# Fitting a helical minibinder to a CheW-like domain

This site on a CheW-like domain-containing protein mixes aliphatic side chains with polar groups, charges and loop backbone. A 65-residue minibinder has to cover the greasy surface without cutting the polar atoms off from water or another partner. Nothing here is measured: the structures and every conclusion about binding are computed predictions.

Target: MKTPSQLKAQSITDLVASLLIPVHNKSLLVPNIVIAEVVALQMISPLPEAPSWALGSILWRGEQVPVMSFEIANSEIHGRDSEQARLAVLNAASGQSRFKYFAILVQGIPRMIKLTAADVQEDKLASLGQGERMAVITQLGKAVIPDMDYLEALLDKL

Starting binder: QKLFQLLYILVLLIAVKFLREEPDYEKIKEAYNYFYGIYQEADEEYKPGFQSGLDKLQELIDENA

Predicted complex (target, then binder):
């Protein structure tokens, strides 16, 4: 993960260390720095009368963190969780949410991929859900860059 | 090229979050210069996203000067 002290004046061709995050039937692609921590699946405390995408909350590092189903937020079906399911805690950094963090229930251990501009192409034929910003093709397969602004804005409905 | 810029915008926004939590004037200036260089080469479609993050870094510069 890059810290501010490790940043240099660089061209747009530099590497971006990223994670491919498995969800149902696809992978999400985000830079490593978006993920605060991946933790084992634990009991999710229900949130009464919350929208369907809000699976509940967990206690993480002393904070209550909302847990989202990306699939439901994206108007898809949240299928049966895999045995490798995890909670991925993301930094909320769009500036639109009052939450500092939110978690997504993910279906496996994220895989690291280092990307240059040449390593990734837009999948122009894909249809995007409302929680998806761009469909892409990487060396490790198809993925989707999530619409972080959209997902974080949903948190205000809690 | 375009999708790679989306990744850089996300990195910028998280960097702003970290620098807001632990301000360091020299590091804030370094981040600004770094992302300004990327912004200058960015496609017009993505310049607003970079500009938003750069504006936030400028606020931190002003607050910590």
């Amino acid at each position: 993960m890059k810290t501010p002290s490790q940043l240099k004046a660089q061209s747009i061709t530099d590497l971006v260390a990223s994670l491919l995050i498995p969800v149902h039937n696809k992978s999400l692609l985000v830079p490593n720095i978006v993920i605060a921590e991946v933790v084992a699946l634990q009991m999710i405390s229900p949130l009464p009368e919350a929208p369907s995408w809000a699976l509940g909350s967990i206690l993480w590092r002393g904070e209550q963190v909302p847990v989202m189903s990306f699939e439901i937020a994206n108007s898809e079906i949240h299928g049966r969780d895999s045995e490798q399911a995890r909670l991925a805690v993301l930094n909320a950094a769009s500036g639109q949410s009052r939450f500092k963090y939110f978690a997504i229930l993910v279906q496996g251990i994220p895989r690291m991929i280092k990307l240059t501009a040449a390593d990734v192409q837009e999948d122009k034929l894909a249809s995007l859900g409302q929680g998806e910003r761009m469909a892409v093709i990487t060396q490790l397969g198809k993925a989707v860059i999530p619409d972080m602004d959209y997902l974080e804005a949903l948190l205000d409905k809690l | 090229q375009k999708l790679f810029q989306l990744l850089y915008i996300l990195v910028l926004l998280i960097a702003v979050k970290f620098l807001r939590e632990e301000p360091d004037y020299e590091k804030i200036k370094e981040a600004y210069n770094y992302f300004y260089g990327i912004y200058q080469e960015a496609d017009e479609e993505y310049k607003p996203g970079f500009q938003s993050g750069l504006d936030k870094l400028q606020e931190l510069i002003d607050e910590n000067a």

Each mutant is built on, and compared with, the best design so far, called the reference. Target residues are labelled as such; all others are the binder's.

## Q1S

Q1, just ahead of helix 1, grazes target A117. With Q1S, the binder is predicted to bind about as tightly, so the reference stays. Serine finds no lasting partner, L7 gains target V16, and Y8 loses its hydrogen bond to the backbone of target D14. The glutamine probably contributes little.

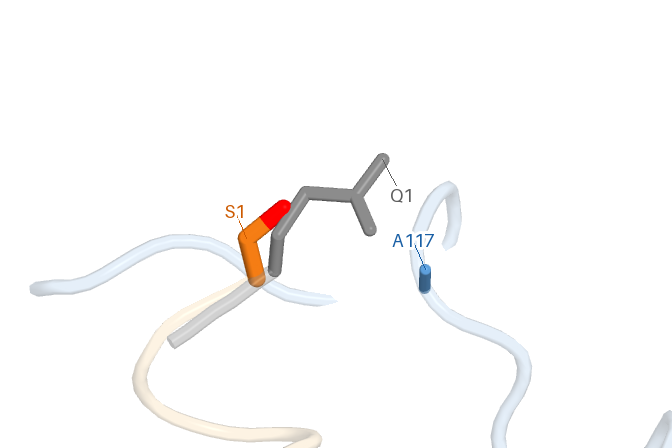
Q1S beside target A117, with the old side chain gray, the new one orange and target residues blue. The close-ups each come from a single predicted structure, whose polar contacts are dashed; a bond that most other predictions lack is treated as absent in the text.

## L13V

L13, in helix 1, lightly brushes target A93. The computed verdict on L13V is essentially unchanged binding, and leucine is retained. Valine settles against target A93 while I14 leaves target N91, perhaps an even trade.

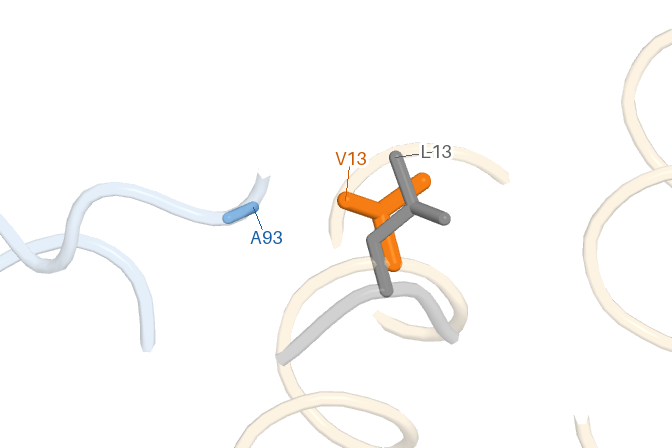
L13V beside target A93.

## I14T

I14, in helix 1, lies against target I33, V34, N91 and A93. The binder bearing I14T far outperforms the reference in the prediction and takes its place. Threonine keeps target I33 and N91, and its methyl and hydroxyl plausibly suit that half-polar spot.

The smaller side chain may also let the helix reseat: F4, L7 and L13 gain target V120, V16 and A93, respectively, although L3 loses target M134 and Y8 its hydrogen bond to the target backbone.

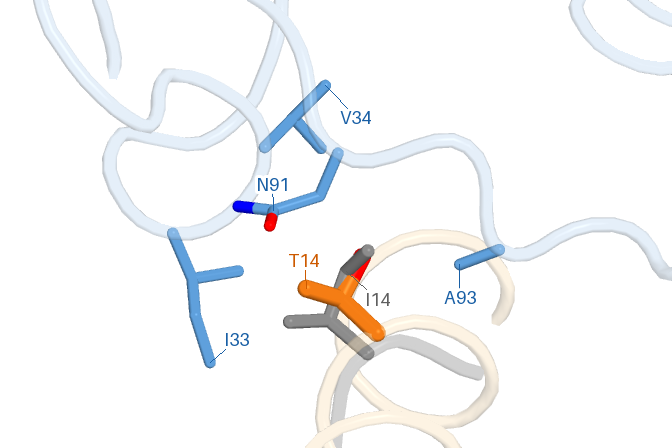
I14T among target I33, V34, N91 and A93.

## K17S

K17, in helix 1, rests against target N91, A93 and K100, hydrogen-bonding to target N91 and the backbone of target K100. In this model, K17S leaves the binder far worse at binding, and it is dropped. No reliable binding mode emerges, presumably because serine is too short to reach those partners.

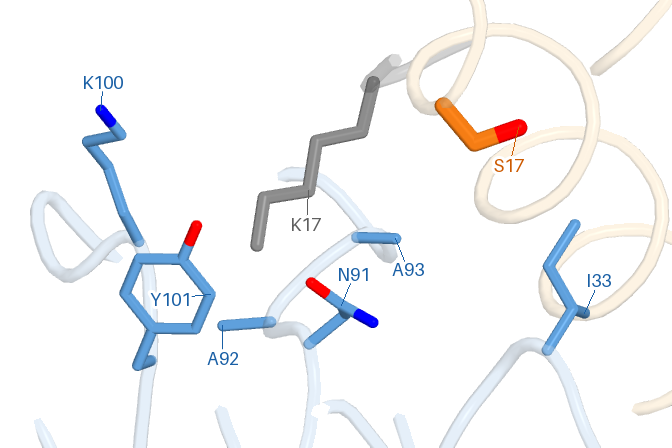
K17S overlaid on the reference pose, near target N91, A93 and K100.

## E21Y

E21, a turn further along, skims target K100 and Y101. In silico, the E21Y mutant's affinity declines sharply, so glutamate stays. Tyrosine makes no persistent contact, F4 loses target V120, and Y34 loses target Q10. Removing a negative charge near target K100 may matter, but the contacts hardly explain so large a drop.

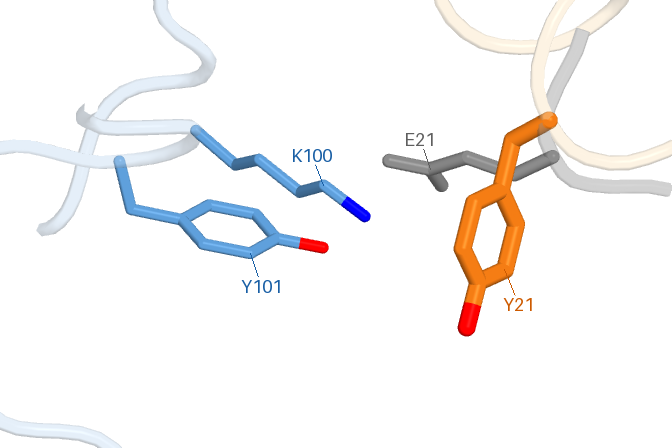
E21Y near target K100 and Y101.

## F4V/N33V/Y34L

F4, in helix 1, covers target L115, T116, A117 and V120. In helix 2, N33 has no regular partner and Y34 meets target Q10. With F4V/N33V/Y34L, the binder is predicted to bind less tightly, and the set is discarded. V4 retains only target T116 and A117, while L34 shifts to target K8 and A9. Losing the F4 ring is a plausible cost, though no replacement is isolated here.

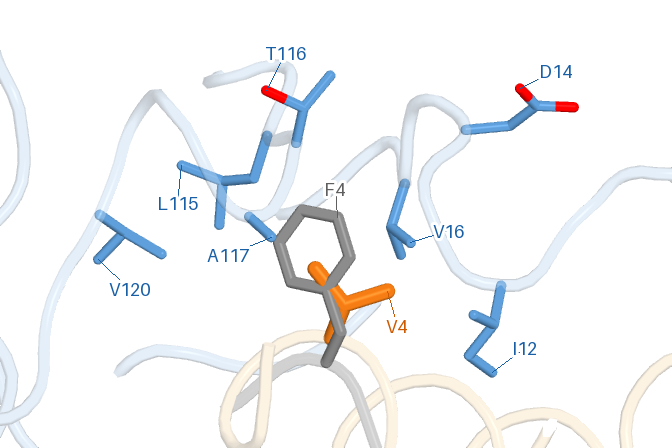
F4V near target L115, T116, A117 and V120.

## L3F/L6Q/Y32G

In helix 1, L3 touches target V120 and V136, and L6 touches target R133, M134 and I145. Y32, in helix 2, has no stable target contact. The computed verdict on L3F/L6Q/Y32G is reduced binding, so the reference holds.

F3 trades target V136 for target E122 and M134, Q6 loses target M134, and neighbouring contacts rearrange. A polar glutamine on greasy surface could be responsible, as could the bulkier ring or a helix-loosening glycine.

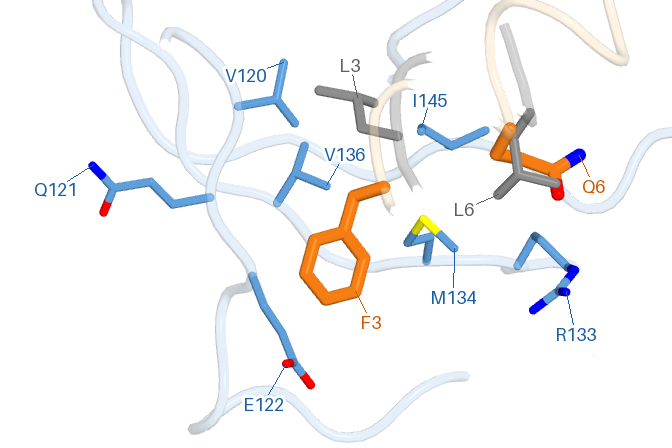
L3F and L6Q near target V120, E122, R133, M134, V136 and I145.

## K17L/Q40W/Q58S

K17 hydrogen-bonds to target N91 and K100, whereas Q40 in helix 2 and Q58 in helix 3 make no lasting target contact. The binder bearing K17L/Q40W/Q58S falls far below the reference in the prediction and is set aside. It cannot be placed with confidence. I suspect the loss of lysine's amino group, though this mutant alone cannot establish that.

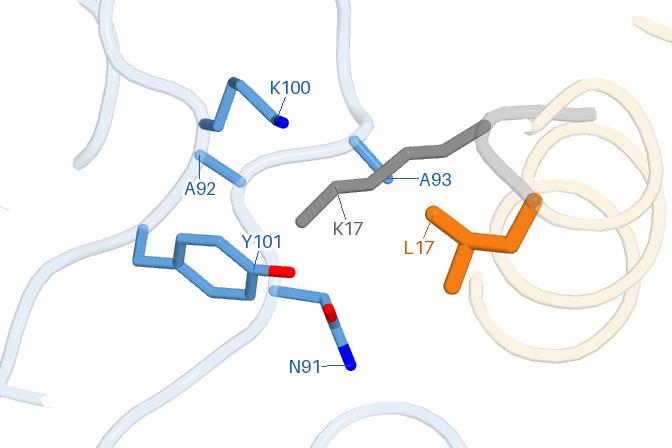
K17L overlaid on the reference pose, near target N91, A92, A93 and K100.

## F4G

The F4 ring spans target L115, T116, A117 and V120. In this model, F4G leaves the binder much worse at binding, and phenylalanine stays. The mutant has no dependable pose. Glycine removes the ring's whole packing surface and probably frays the helix too.

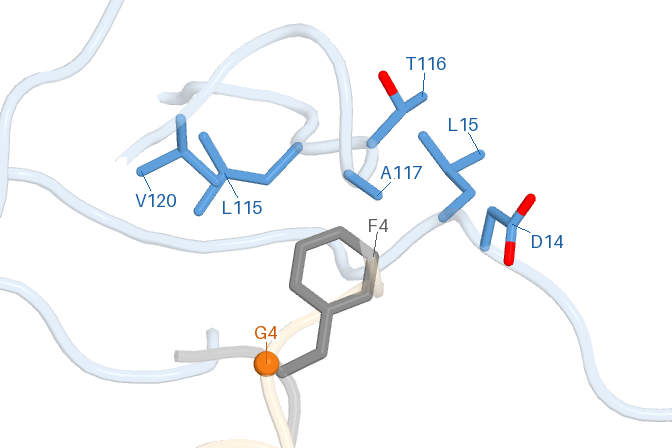
F4G overlaid on the reference pose, near target L115, T116, A117 and V120.

## Y8N/L13Y/T14W

Along helix 1, Y8 contacts target V16, L13 target A93, and T14 target I33 and N91. In silico, the Y8N/L13Y/T14W mutant's affinity declines steeply, and none of these is kept. Its placement is too uncertain to read contacts from. Tryptophan may crowd a position where threonine beats isoleucine, but the other replacements could share the blame.

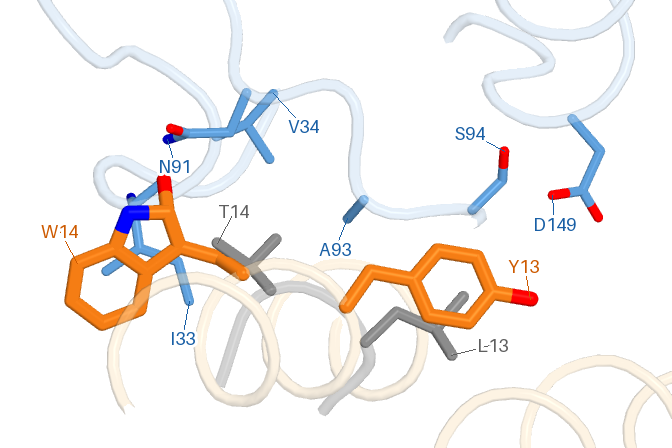
T14W and L13Y near target I33, V34, N91, A93 and D149.

## K2Q/L7R/D62A

In helix 1, K2 grazes target E122 and M134, and L7 nestles among target V16, P31 and I145. D62, in helix 3, has no regular target partner. With K2Q/L7R/D62A, the binder is expected to bind far less tightly, so the reference stands. No convincing complex forms. Putting arginine's charge on a hydrophobic patch seems the likeliest cause, though it is not tested alone.

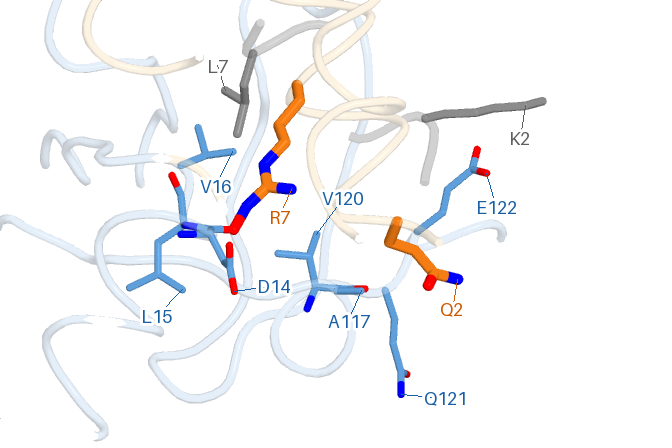
L7R and K2Q near target V16, V120 and E122.

## L7F

Here only L7 changes, at its seat on target V16, P31 and I145. The computed verdict on L7F is reduced binding, and leucine remains. The ring keeps those partners and adds target L29 and V30, but F4, L6 and Y8 lose target V120, I145 and V16, respectively. The extra bulk seems to prop its neighbours off the surface.

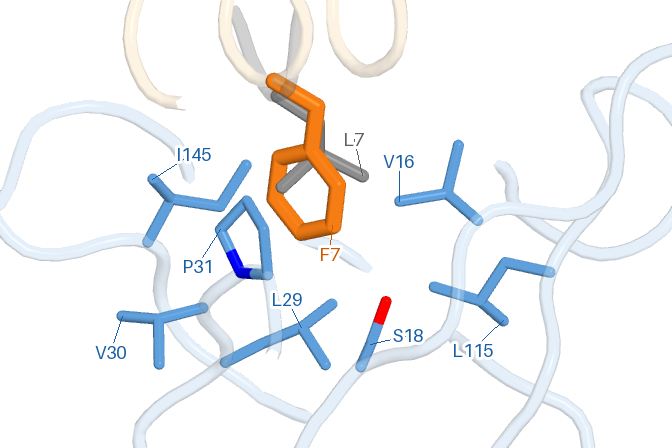
L7F among target V16, L29, V30, P31 and I145.

## K17L

K17, with its hydrogen bonds to target N91 and K100, now becomes leucine alone. The binder bearing K17L greatly underperforms the reference in the prediction and is dropped. Again there is no trustworthy pose, so this replacement could by itself account for the K17L/Q40W/Q58S result. Since serine also fares badly, the position probably needs both reach and a hydrogen-bond donor.

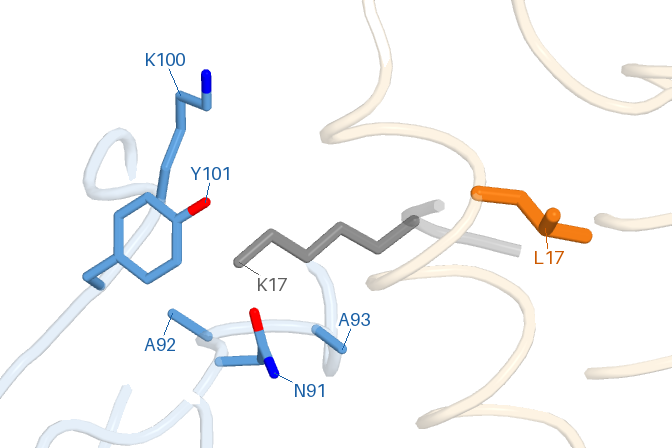
K17L alone, overlaid on the reference pose near target N91, A93 and K100.

## G49E

G49, in helix 3, has no persistent contact with the target. In this model, G49E leaves the binder better at binding, and the mutant becomes the reference. Glutamate forms a salt bridge with target R133, which apparently outweighs F4 losing target V120. Replacing glycine may also steady the helix.

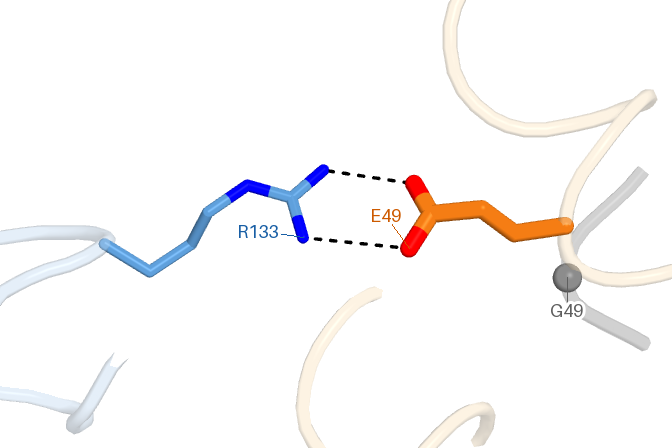
G49E beside target R133.

## L3A/L6I/L13Q

In this reference's helix 1, L3 contacts target V120, M134 and V136, L6 contacts target R133, M134 and I145, and L13 just reaches target A93. In silico, the L3A/L6I/L13Q mutant's affinity improves, and all three replacements are carried forward.

A3 keeps only target V120, I6 retains leucine's partners, and Q13 brushes target A93 and D149. Meanwhile F4 regains target V120 and L7 adds target L29. The helix may sit more snugly, but no single replacement can take the credit.

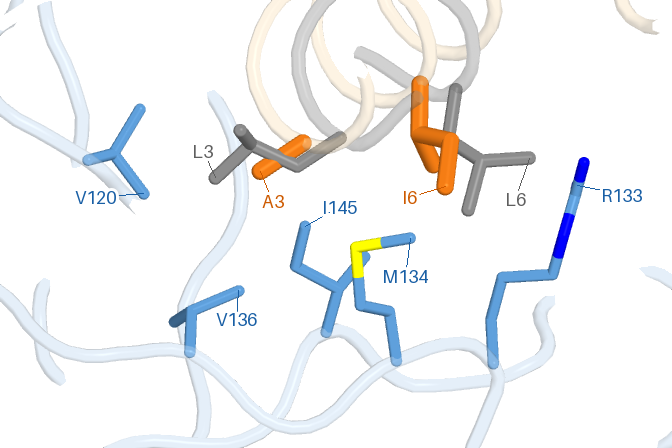
L3A and L6I near target V120, R133, M134, V136 and I145.

## Q1S on the updated reference

Q1 now skims target A117 and Q121. With Q1S, the binder is predicted to bind about as tightly, so glutamine stays. Serine hydrogen-bonds to the backbone of target A117 and V120, while Y34 loses target L7. Such bonds at a chain end probably offer little over bonds to water.

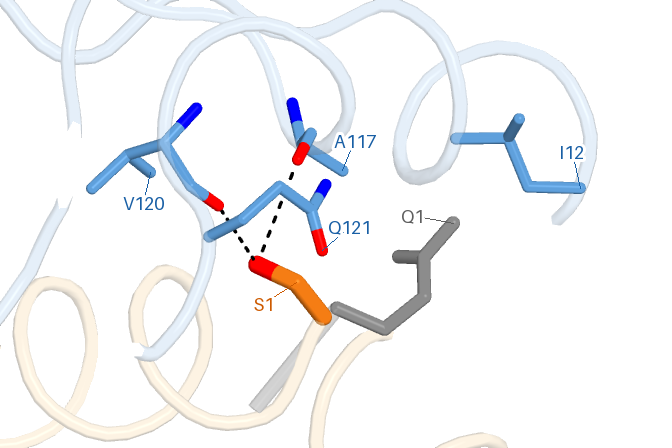
Q1S near target I12, A117, V120 and Q121.

## The design with L3A/L6I/L13Q/I14T/G49E

The best design overall, predicted to bind far better than the start, is: QKAFQILYILVLQTAVKFLREEPDYEKIKEAYNYFYGIYQEADEEYKPEFQSGLDKLQELIDENA

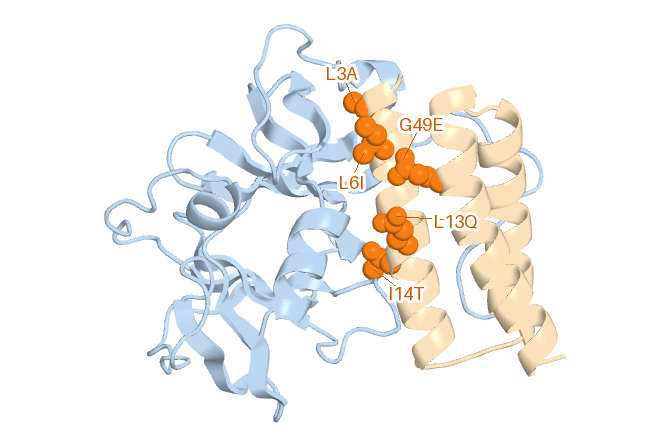
The final complex, with the target pale blue, the binder pale orange and the L3A/L6I/L13Q/I14T/G49E side chains as orange spheres.

## What this target wants

The predictions favor a hydrophobic face on helix 1 with carefully sized side chains: an aromatic ring at position 4 against target T116, A117 and V120, an aliphatic residue at 6 against target M134 and I145, and leucine at 7 by target P31. Y8, L10, V11 and F18 extend that face, though none is varied alone.

Where the surface turns polar, they favor a small threonine at 14 beside target N91, lysine at 17 reaching the target's loop backbone, and glutamates at 21 near target K100 and at 49 opposite target R133. Positions 1 and 13 tolerate some change.

They argue against stripping the ring from position 4, enlarging 7, putting serine or leucine at 17, or tyrosine at 21. Less certainly, because the evidence comes from combined replacements, they also disfavor a polar residue at 6, charge at 7 and a bulky aromatic at 14.